Our target is a protein annotated as alginate lyase, possibly one domain of it. The site is mostly cysteine-rich loops, bordered by a helix and a strand.

Target: MNFIVIVRNSEECEMALEMRESCERCAVSLTADGPASICSFECTFCPDCTAAMASACPNCGGELVVRPRRKVA

Starting antibody Fv: VH: QVQLVQSGAEVKKPGASVKVSCKASGYTLDFSNSHWVRQAPGQGLEWMGYINLEYQAIKYNEKFKGKATMTSDTSASTAYMELSSLRSDDTAVYYCARTDGFFFGTMDYWGQGTTVTVSS VL: DIVMTQSPSTLSASVGDRVTITCKASQSIFRRTAWYQQKPGKAPKLLISDASNLESGVPSRFSGSGSGTEFTLTISSLQPDDFATYFCQQSLHNTVTFGQGTKLEIK

The predicted pose of the binder on its target:
């Protein structure tokens, strides 16, 4: 018997996006499937604060882009 | 001039509860985040969490989940913190603090502190 | 958790001295740092926000600098009123951590 069963652990993306639950400027609650923006360091802001900051992260100075929404199974 | 006024000192026996209040005076609705910070005798500052008075959002330092309960009365500009099942190591000064405006965590205004003493 | 490590724990200095207190963060916190002064029996008082912004009413002999993981509070010419304990603070990602404090003794 020479069958080799290879089990890939596909549930773990080693560098998963951190789905922060509060705006880092105003502290309003954020959901993983709701609207938010992130910078390249994953600082996370609500849509209203993103607009007020002209889509620029106040921490790193980089762009804020729409955060991908995470589906909850 | 903005002031945060806390309720007076409390002496409690182990197992009791205490509710500390923090009322803002002399200012507007601009203060949306109310923080709680404790300082045990001779020790440093320890952040317990915050409550957002506008959105009623709450975040606890994990260490204090189950010990502390934060609530607010927005119409009275008052934040509350209740400590349950008091133990002698809950003896500390408890401060409220609020941020002014732009960022969440810079604590511009502090209450005078409420001393809670737990002794058997 | 982001750890803020202050040094020194205790500092003795004379009136007129230049004093520097250092705080290290366990990861980059950009400029999300504040400094507080606390006198015995009193609430903390905010001195510096955003690493270097001097708060209104704070004497200009106080200054803050740094970004990333290393931050300093400097008193350019120590005065008797500066005897106190000083705390750094981080506030990145809606959490707060204080350094353990530095007791400044004037002598």
């Amino acid at each position: 018997m020479n069958f080799i069963v290879i089990v890939r652990n596909s549930e773990e993306c080693e560098m998963a996006l951190e789905m922060r639950e509060s705006c880092e400027r105003c502290a309003v609650s954020l959901t993983a499937d709701g609207p938010a923006s992130i910078c390249s360091f994953e600082c996370t802001f609500c849509p209203d604060c993103t607009a007020a900051m002209a889509s620029a992260c106040p921490n790193c100075g980089g762009e804020l882009v729409v955060r991908p929404r995470r589906k909850v199974a | 001039q903005v002031q945060l006024v806390q309720s007076g000192a409390e002496v409690k026996k182990p197992g009791a509860s205490v509710k500390v209040s923090c009322k803002a005076s002399g200012y507007t609705l601009d203060f949306s985040n109310s923080h709680w910070v404790r300082q045990a005798p001779g020790q440093g500052l320890e952040w317990m969490g915050y409550i957002n008075l506008e959105y009623q959002a709450i975040k606890y330092n994990e260490k204090f989940k189950g010990k502390a309960t934060m609530t607010s009365d927005t119409s009275a500009s008052t934040a509350y913190m209740e400590l349950s099942s008091l133990r002698s190591d809950d003896t500390a000064v408890y401060y409220c603090a609020r941020t002014d405006g732009f960022f969440f965590g810079t604590m511009d205004y502090w209450g005078q502190g409420t001393t809670v003493t737990v002794s058997s | 958790d982001i750890v803020m490590t202050q040094s020194p724990s205790t500092l003795s200095a004379s009136v007129g001295d230049r004093v520097t207190i250092t705080c290290k963060a366990s990861q980059s916190i950009f400029r999300r740092t504040a400094w507080y002064q606390q006198k015995p029996g009193k609430a903390p008082k905010l001195l510096i926000s955003d690493a270097s912004n001097l708060e209104s009413g704070v004497p200009s002999r106080f200054s803050g600098s740094g970004s990333g993981t290393e931050f300093t509070l400097t008193i350019s010419s120590l005065q008797p009123d500066d005897f106190a304990t000083y705390f750094c603070q981080q506030s990145l990602h809606n959490t707060v951590t204080f350094g353990q404090g530095t007791k400044l003794e004037i002598k």

Every structure and outcome here is a computed prediction, untested by experiment. Antibody residues carry HC (heavy chain) or LC (light chain) and are numbered sequentially along each chain; unprefixed residues are the target's. The starting antibody is our first lead.

Problem: HC Phe104 grazes Glu24, Arg25 and Ala27, while LC Arg31 has no lasting contact. Is predicted binding gained or reduced with HC phenylalanine 104 to proline and LC arginine 31 to lysine?

Solution: Gained, and this mutant becomes the current lead. HC Pro104 rests against Glu24 and Arg25, and the HC Phe102 backbone hydrogen-bonds to Arg25. Proline may stiffen the loop favorably, although the noncontacting lysine could contribute.

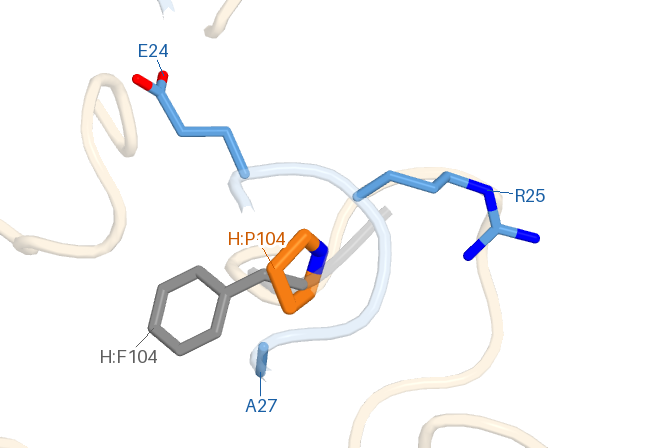
HC phenylalanine 104 to proline, old side chain gray and new orange, with target Glu24, Arg25 and Ala27 in blue. Throughout, dashed lines are the polar contacts of just the one model drawn; the text counts only contacts that most of the models share.

Problem: HC Phe103 lies against Pro58; LC Leu92 brushes Glu24, Cys43 and Asn59. Does HC phenylalanine 103 to glutamine with LC leucine 92 to phenylalanine retain, exceed or fall short of the current lead's predicted binding?

Solution: It exceeds it, and both mutations stay. The pose shifts: LC Phe92 settles on Asn59, HC Gln103 only skims Met53 and Pro58, and HC Asn33 bonds to the Arg25 backbone. The gain may reflect this reseating.

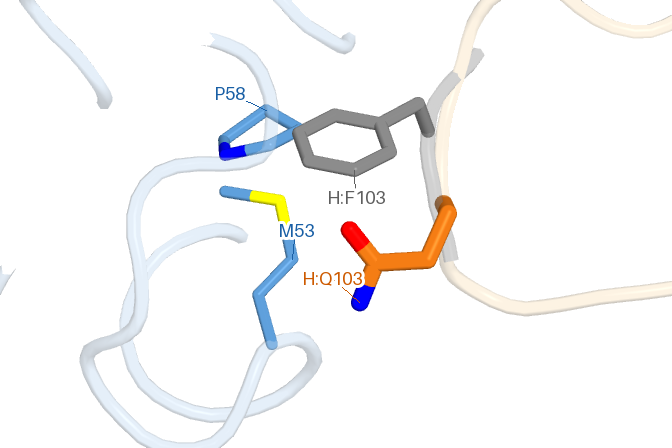
HC phenylalanine 103 to glutamine near Met53 and Pro58, with the old binder overlaid on the new pose.

Problem: HC Phe31 contacts Arg25 and Cys26; HC Ala57 contacts Ala27 and Val28. Is HC phenylalanine 31 to aspartate with HC alanine 57 to tyrosine a better, worse or equivalent predicted binder?

Solution: Far worse, with no reliable pose. Lost aromatic packing or crowding by tyrosine could be responsible.

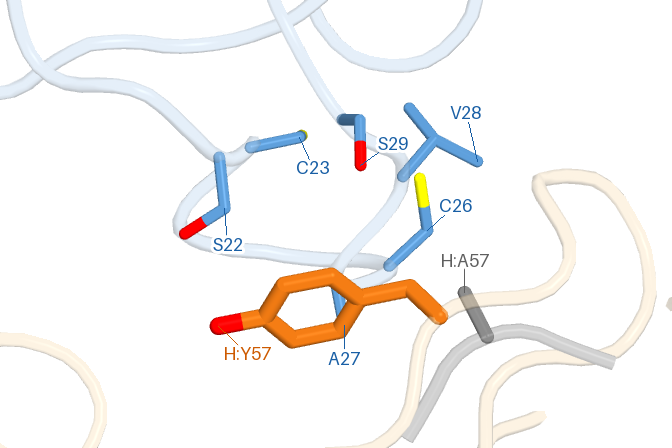
HC alanine 57 to tyrosine, overlaid on the earlier pose near Ala27 and Val28.

Problem: Besides HC Phe31, HC Tyr50 holds this loop, touching Cys26 and Ala27 and bonding to the Arg25 backbone. Do HC phenylalanine 31 to glutamate and HC tyrosine 50 to serine weaken the modelled interaction?

Solution: Yes, greatly. Glutamate scarcely reaches Arg25 and serine loses contact, suggesting that the loop needs broad side chains against it.

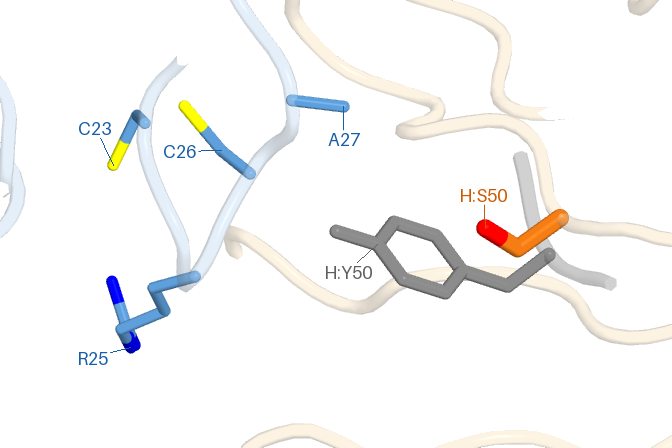
HC tyrosine 50 to serine beside Arg25, Cys26 and Ala27.

Problem: LC Ser91 grazes Asn59; LC His93 hydrogen-bonds to Arg20 and Glu24 and touches Cys43. With LC serine 91 to arginine and LC histidine 93 to tyrosine, is predicted binding tightened or loosened?

Solution: Much loosened, by the look of it. Arginine bonds to the Pro58 backbone, but tyrosine meets Arg20 and Cys43 without histidine's hydrogen bonds. That loss, with reduced packing on Pro58 and Asn59, may outweigh the new bond.

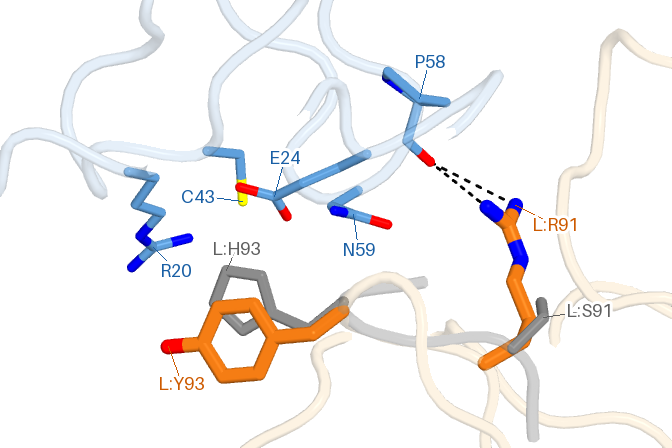
LC histidine 93 to tyrosine and LC serine 91 to arginine, with Arg20, Glu24 and Pro58.

Problem: HC Tyr50 holds Arg25 through Ala27; LC Arg32 packs and hydrogen-bonds with Pro58 and Asn59. Is predicted binding gained or reduced with HC tyrosine 50 to tryptophan and LC arginine 32 to histidine?

Solution: Sharply reduced, with no dependable placement. Tryptophan may be too bulky, or histidine too short.

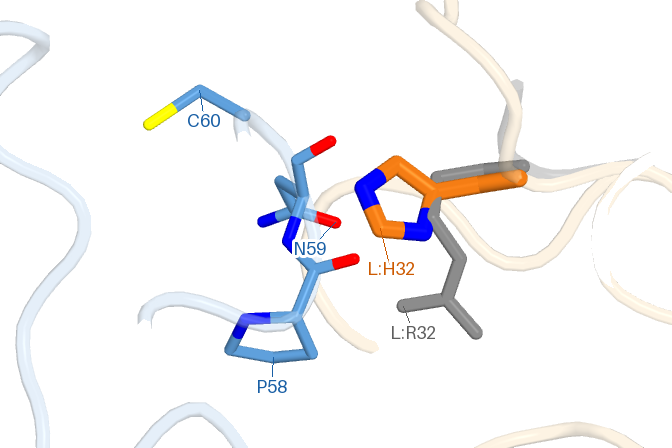
LC arginine 32 to histidine, overlaid on the earlier pose near Pro58 and Asn59.

Problem: HC Gln103 skims Met53 and Pro58; LC Phe92 covers Asn59. Does HC glutamine 103 to leucine with LC phenylalanine 92 to tyrosine retain, exceed or fall short of the current lead's predicted binding?

Solution: It falls short. Tyrosine still covers Asn59, but leucine finds no stable partner. Arg25 loses contacts with HC Phe31 and HC Phe102, a possible indirect cost.

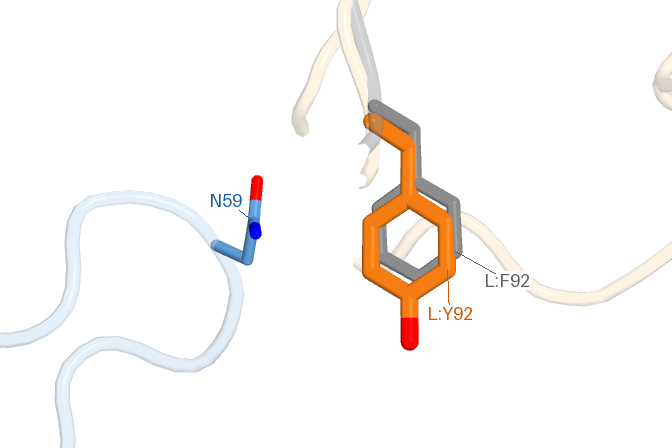
LC phenylalanine 92 to tyrosine beside Asn59.

Problem: HC Phe31 meets Arg25 and Cys26; LC Asn94 meets Glu24. Is HC phenylalanine 31 to leucine with LC asparagine 94 to leucine a better, worse or equivalent predicted binder?

Solution: Much worse, and its pose is uncertain. Leucine may replace a flat ring poorly, or suit the acidic Glu24 badly.

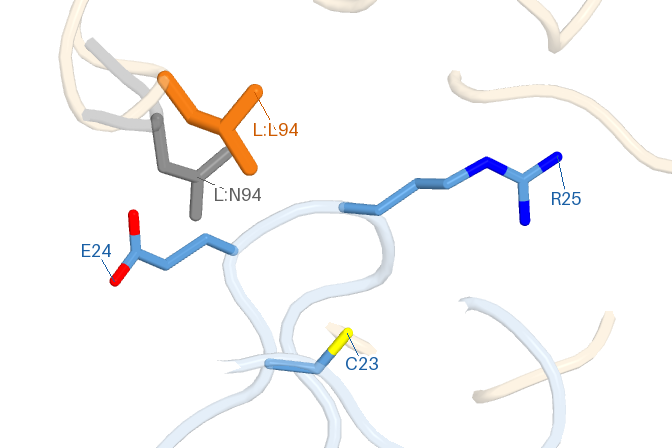
LC asparagine 94 to leucine, overlaid on the earlier pose near Cys23 and Glu24.

Problem: HC Asn33 bonds to the Arg25 backbone; HC Ala57 adjoins Ala27 and Val28. Do HC asparagine 33 to isoleucine and HC alanine 57 to valine weaken the modelled interaction?

Solution: Yes, severely, leaving no trustworthy pose. Isoleucine's side chain cannot hydrogen-bond, and branched valine may crowd its neighbors; either could matter.

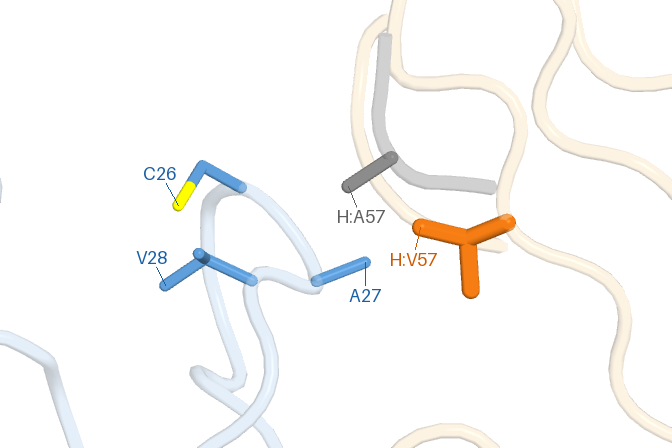
HC alanine 57 to valine beside Cys26, Ala27 and Val28.

Problem: HC Tyr55 covers Cys26 and Val28 and bonds to Asp48; LC Phe30 covers Phe41, Asn59 and Cys60. With HC tyrosine 55 to glycine and LC phenylalanine 30 to histidine, is predicted binding tightened or loosened?

Solution: Greatly loosened, it appears, with no convincing docking. Removing one ring and making another polar probably sacrifices hydrophobic burial.

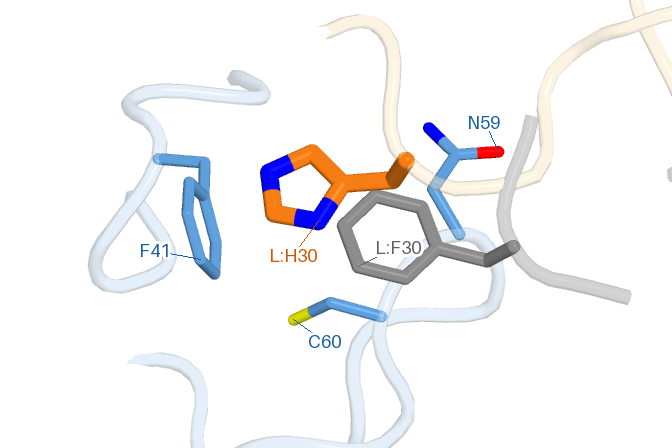
LC phenylalanine 30 to histidine beside Phe41, Asn59 and Cys60.

Problem: LC Arg32 grips Pro58 and Asn59, and LC Phe92 also touches Asn59. Does LC arginine 32 to serine with LC phenylalanine 92 to leucine retain, exceed or fall short of the current lead's predicted binding?

Solution: It falls short. Both replacements still engage Asn59, but serine misses Pro58, suggesting that arginine's reach helps.

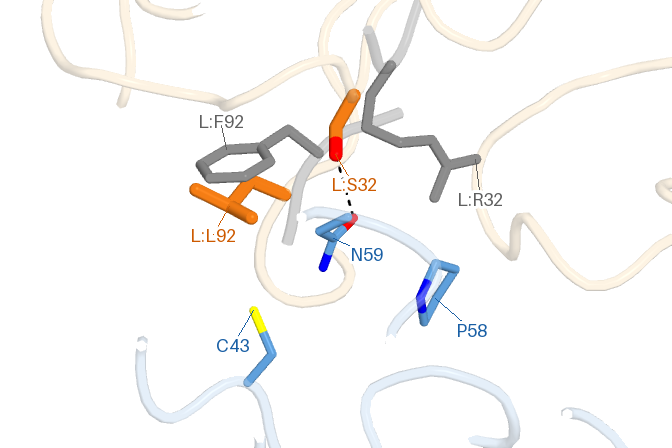
LC arginine 32 to serine and LC phenylalanine 92 to leucine, with Cys43, Pro58 and Asn59.

Problem: LC Phe30 and LC Arg32 together cover Phe41 and Pro58 through Cys60. Is predicted binding gained or reduced with LC phenylalanine 30 to glutamine and LC arginine 32 to valine?

Solution: Heavily reduced, without a settled pose. This patch probably misses the ring, arginine's hydrogen bonds, or both.

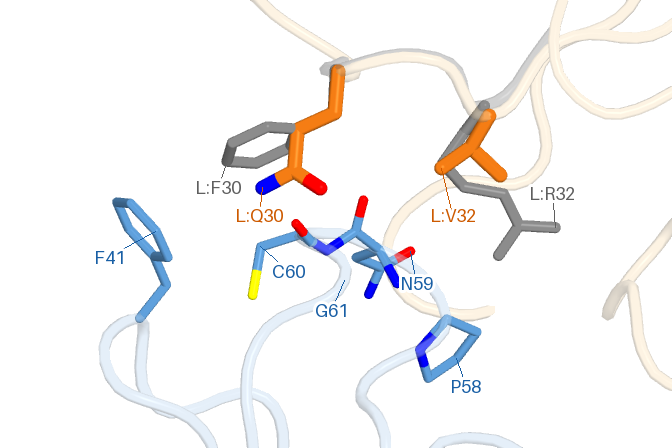
LC phenylalanine 30 to glutamine and LC arginine 32 to valine, overlaid on the earlier pose near Phe41 and Asn59.

Problem: HC Ala57 touches Ala27 and Val28; LC His93 links Arg20 and Glu24. Is HC alanine 57 to valine with LC histidine 93 to arginine a better, worse or equivalent predicted binder?

Solution: Far worse, and not reliably placed. Valine may again crowd, and arginine may repel Arg20.

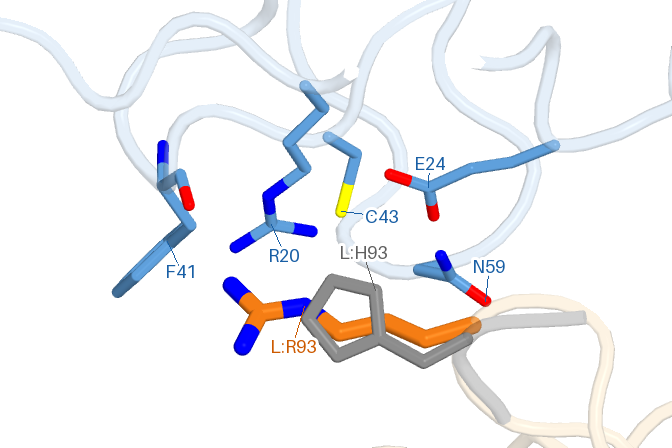
LC histidine 93 to arginine, overlaid on the earlier pose near Arg20 and Glu24.

Problem: HC Gln103 brushes Met53 and Pro58; LC His93 bonds to Arg20 and Glu24. Do HC glutamine 103 to aspartate and LC histidine 93 to glutamate weaken the modelled interaction?

Solution: Yes, greatly, despite a salt bridge from glutamate to Arg20. Aspartate makes no lasting contact, and hydrogen bonds to Glu24 and Arg25 disappear. Repulsion from Glu24 may contribute.

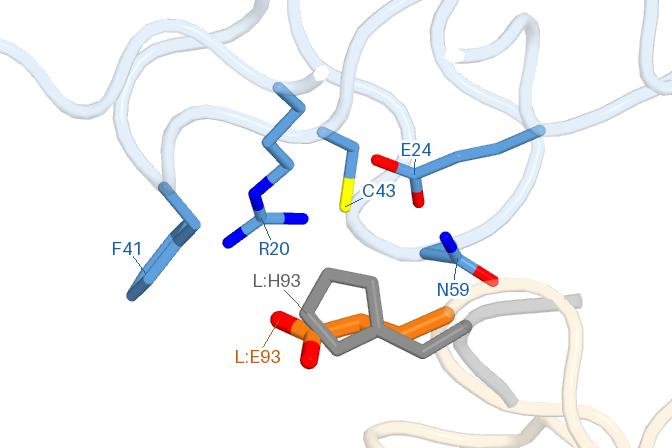
LC histidine 93 to glutamate beside Arg20, Glu24 and Cys43.

Problem: Take those same residues and contacts. With HC glutamine 103 to tryptophan and LC histidine 93 to asparagine, is predicted binding tightened or loosened?

Solution: Seemingly much loosened, with no credible pose. Tryptophan may not fit, or asparagine may not reach histidine's partners.

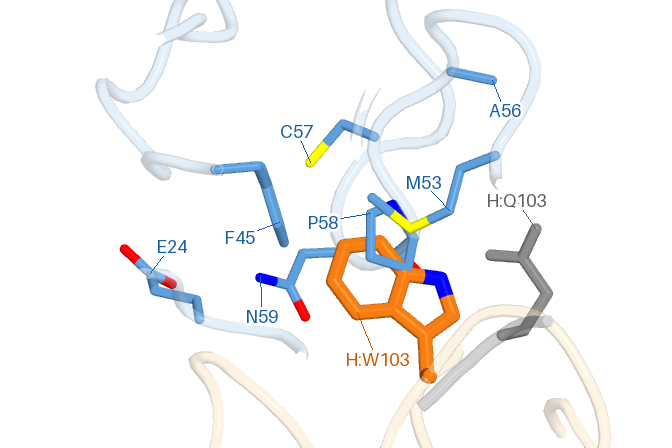
HC glutamine 103 to tryptophan, overlaid on the earlier pose near Met53 and Pro58.

Problem: HC Tyr50 holds Arg25 through Ala27; HC Pro104 touches Arg25 and Pro58. Is predicted binding gained or reduced with HC tyrosine 50 to methionine and HC proline 104 to phenylalanine?

Solution: Steeply reduced, and the pose is unresolved. Losing tyrosine's hydroxyl or proline's rigidity could explain it.

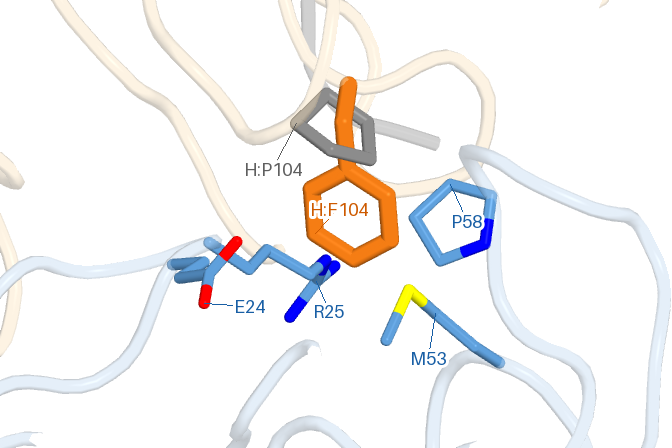
HC proline 104 to phenylalanine, overlaid on the earlier pose near Arg25 and Pro58.

Problem: HC Phe102 bonds to Arg25 through its own backbone; HC Gly105 has no stable contact. Does HC phenylalanine 102 to isoleucine with HC glycine 105 to histidine retain, exceed or fall short of the current lead's predicted binding?

Solution: It exceeds it, and both mutations stay. Isoleucine keeps the backbone bond and reaches Met53, while histidine bonds to the Glu24 backbone and lies against Arg25. Together these apparently outweigh LC His93 releasing Arg20 and Cys43.

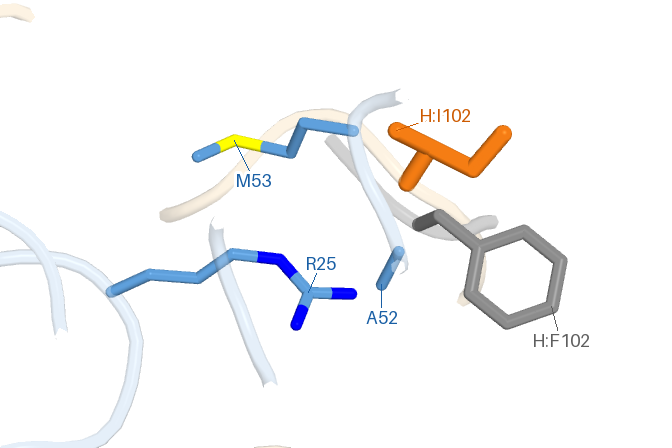
HC phenylalanine 102 to isoleucine beside Arg25, Ala52 and Met53.

Problem: HC Asn52 touches Cys26; LC Phe92 holds Asn59 by packing and a backbone bond. Is HC asparagine 52 to phenylalanine with LC phenylalanine 92 to leucine a better, worse or equivalent predicted binder?

Solution: Far worse, with no clear pose. Earlier designs docked with LC Leu92, so crowding by HC Phe52 is plausible, though unproven.

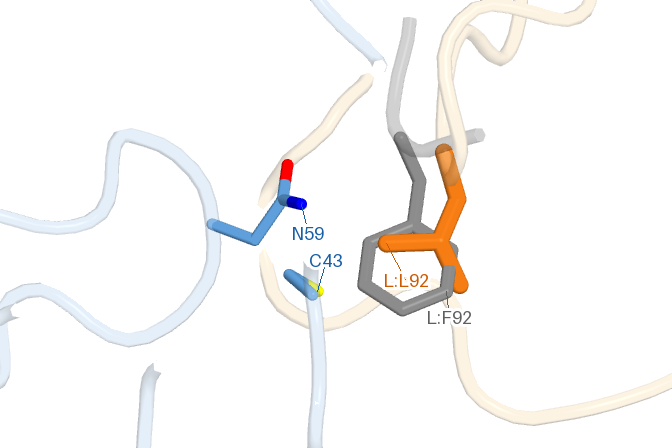
LC phenylalanine 92 to leucine, overlaid on the earlier pose near Cys43 and Asn59.

The best design carries HC Ile102, HC Gln103, HC Pro104, HC His105, LC Lys31 and LC Phe92. It is predicted to bind far better than the start, with moderate confidence in its interface.

Best design: VH: QVQLVQSGAEVKKPGASVKVSCKASGYTLDFSNSHWVRQAPGQGLEWMGYINLEYQAIKYNEKFKGKATMTSDTSASTAYMELSSLRSDDTAVYYCARTDGIQPHTMDYWGQGTTVTVSS VL: DIVMTQSPSTLSASVGDRVTITCKASQSIFKRTAWYQQKPGKAPKLLISDASNLESGVPSRFSGSGSGTEFTLTISSLQPDDFATYFCQQSFHNTVTFGQGTKLEIK

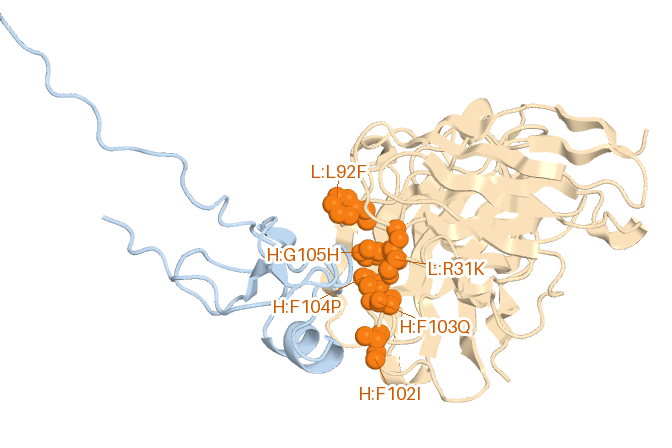
The whole final complex, target pale blue and binder pale orange, with side chains that differ from the start as orange spheres.

What, then, does this target want? Around Glu24 through Val28, the predictions favor aromatics at HC 31, HC 50 and HC 55, compact polar asparagines at HC 33 and HC 52, and a small alanine at HC 57. In the third HC binding loop, they favor a hydrophobic HC Ile102 toward Met53, a neutral HC Gln103 by Pro58, and a rigid HC Pro104 and hydrogen-bonding HC His105 against Arg25. Around Asn59 they favor phenylalanines at LC 30 and LC 92 with a long donor, LC Arg32, while polar LC Asn94 suits Cys23 and Glu24.

They disfavor stripping those rings, adding bulk at HC 52 or HC 57, and the replacements tried for LC His93, even one that forms a salt bridge. Because the mutations came in pairs, each single-position preference remains an inference.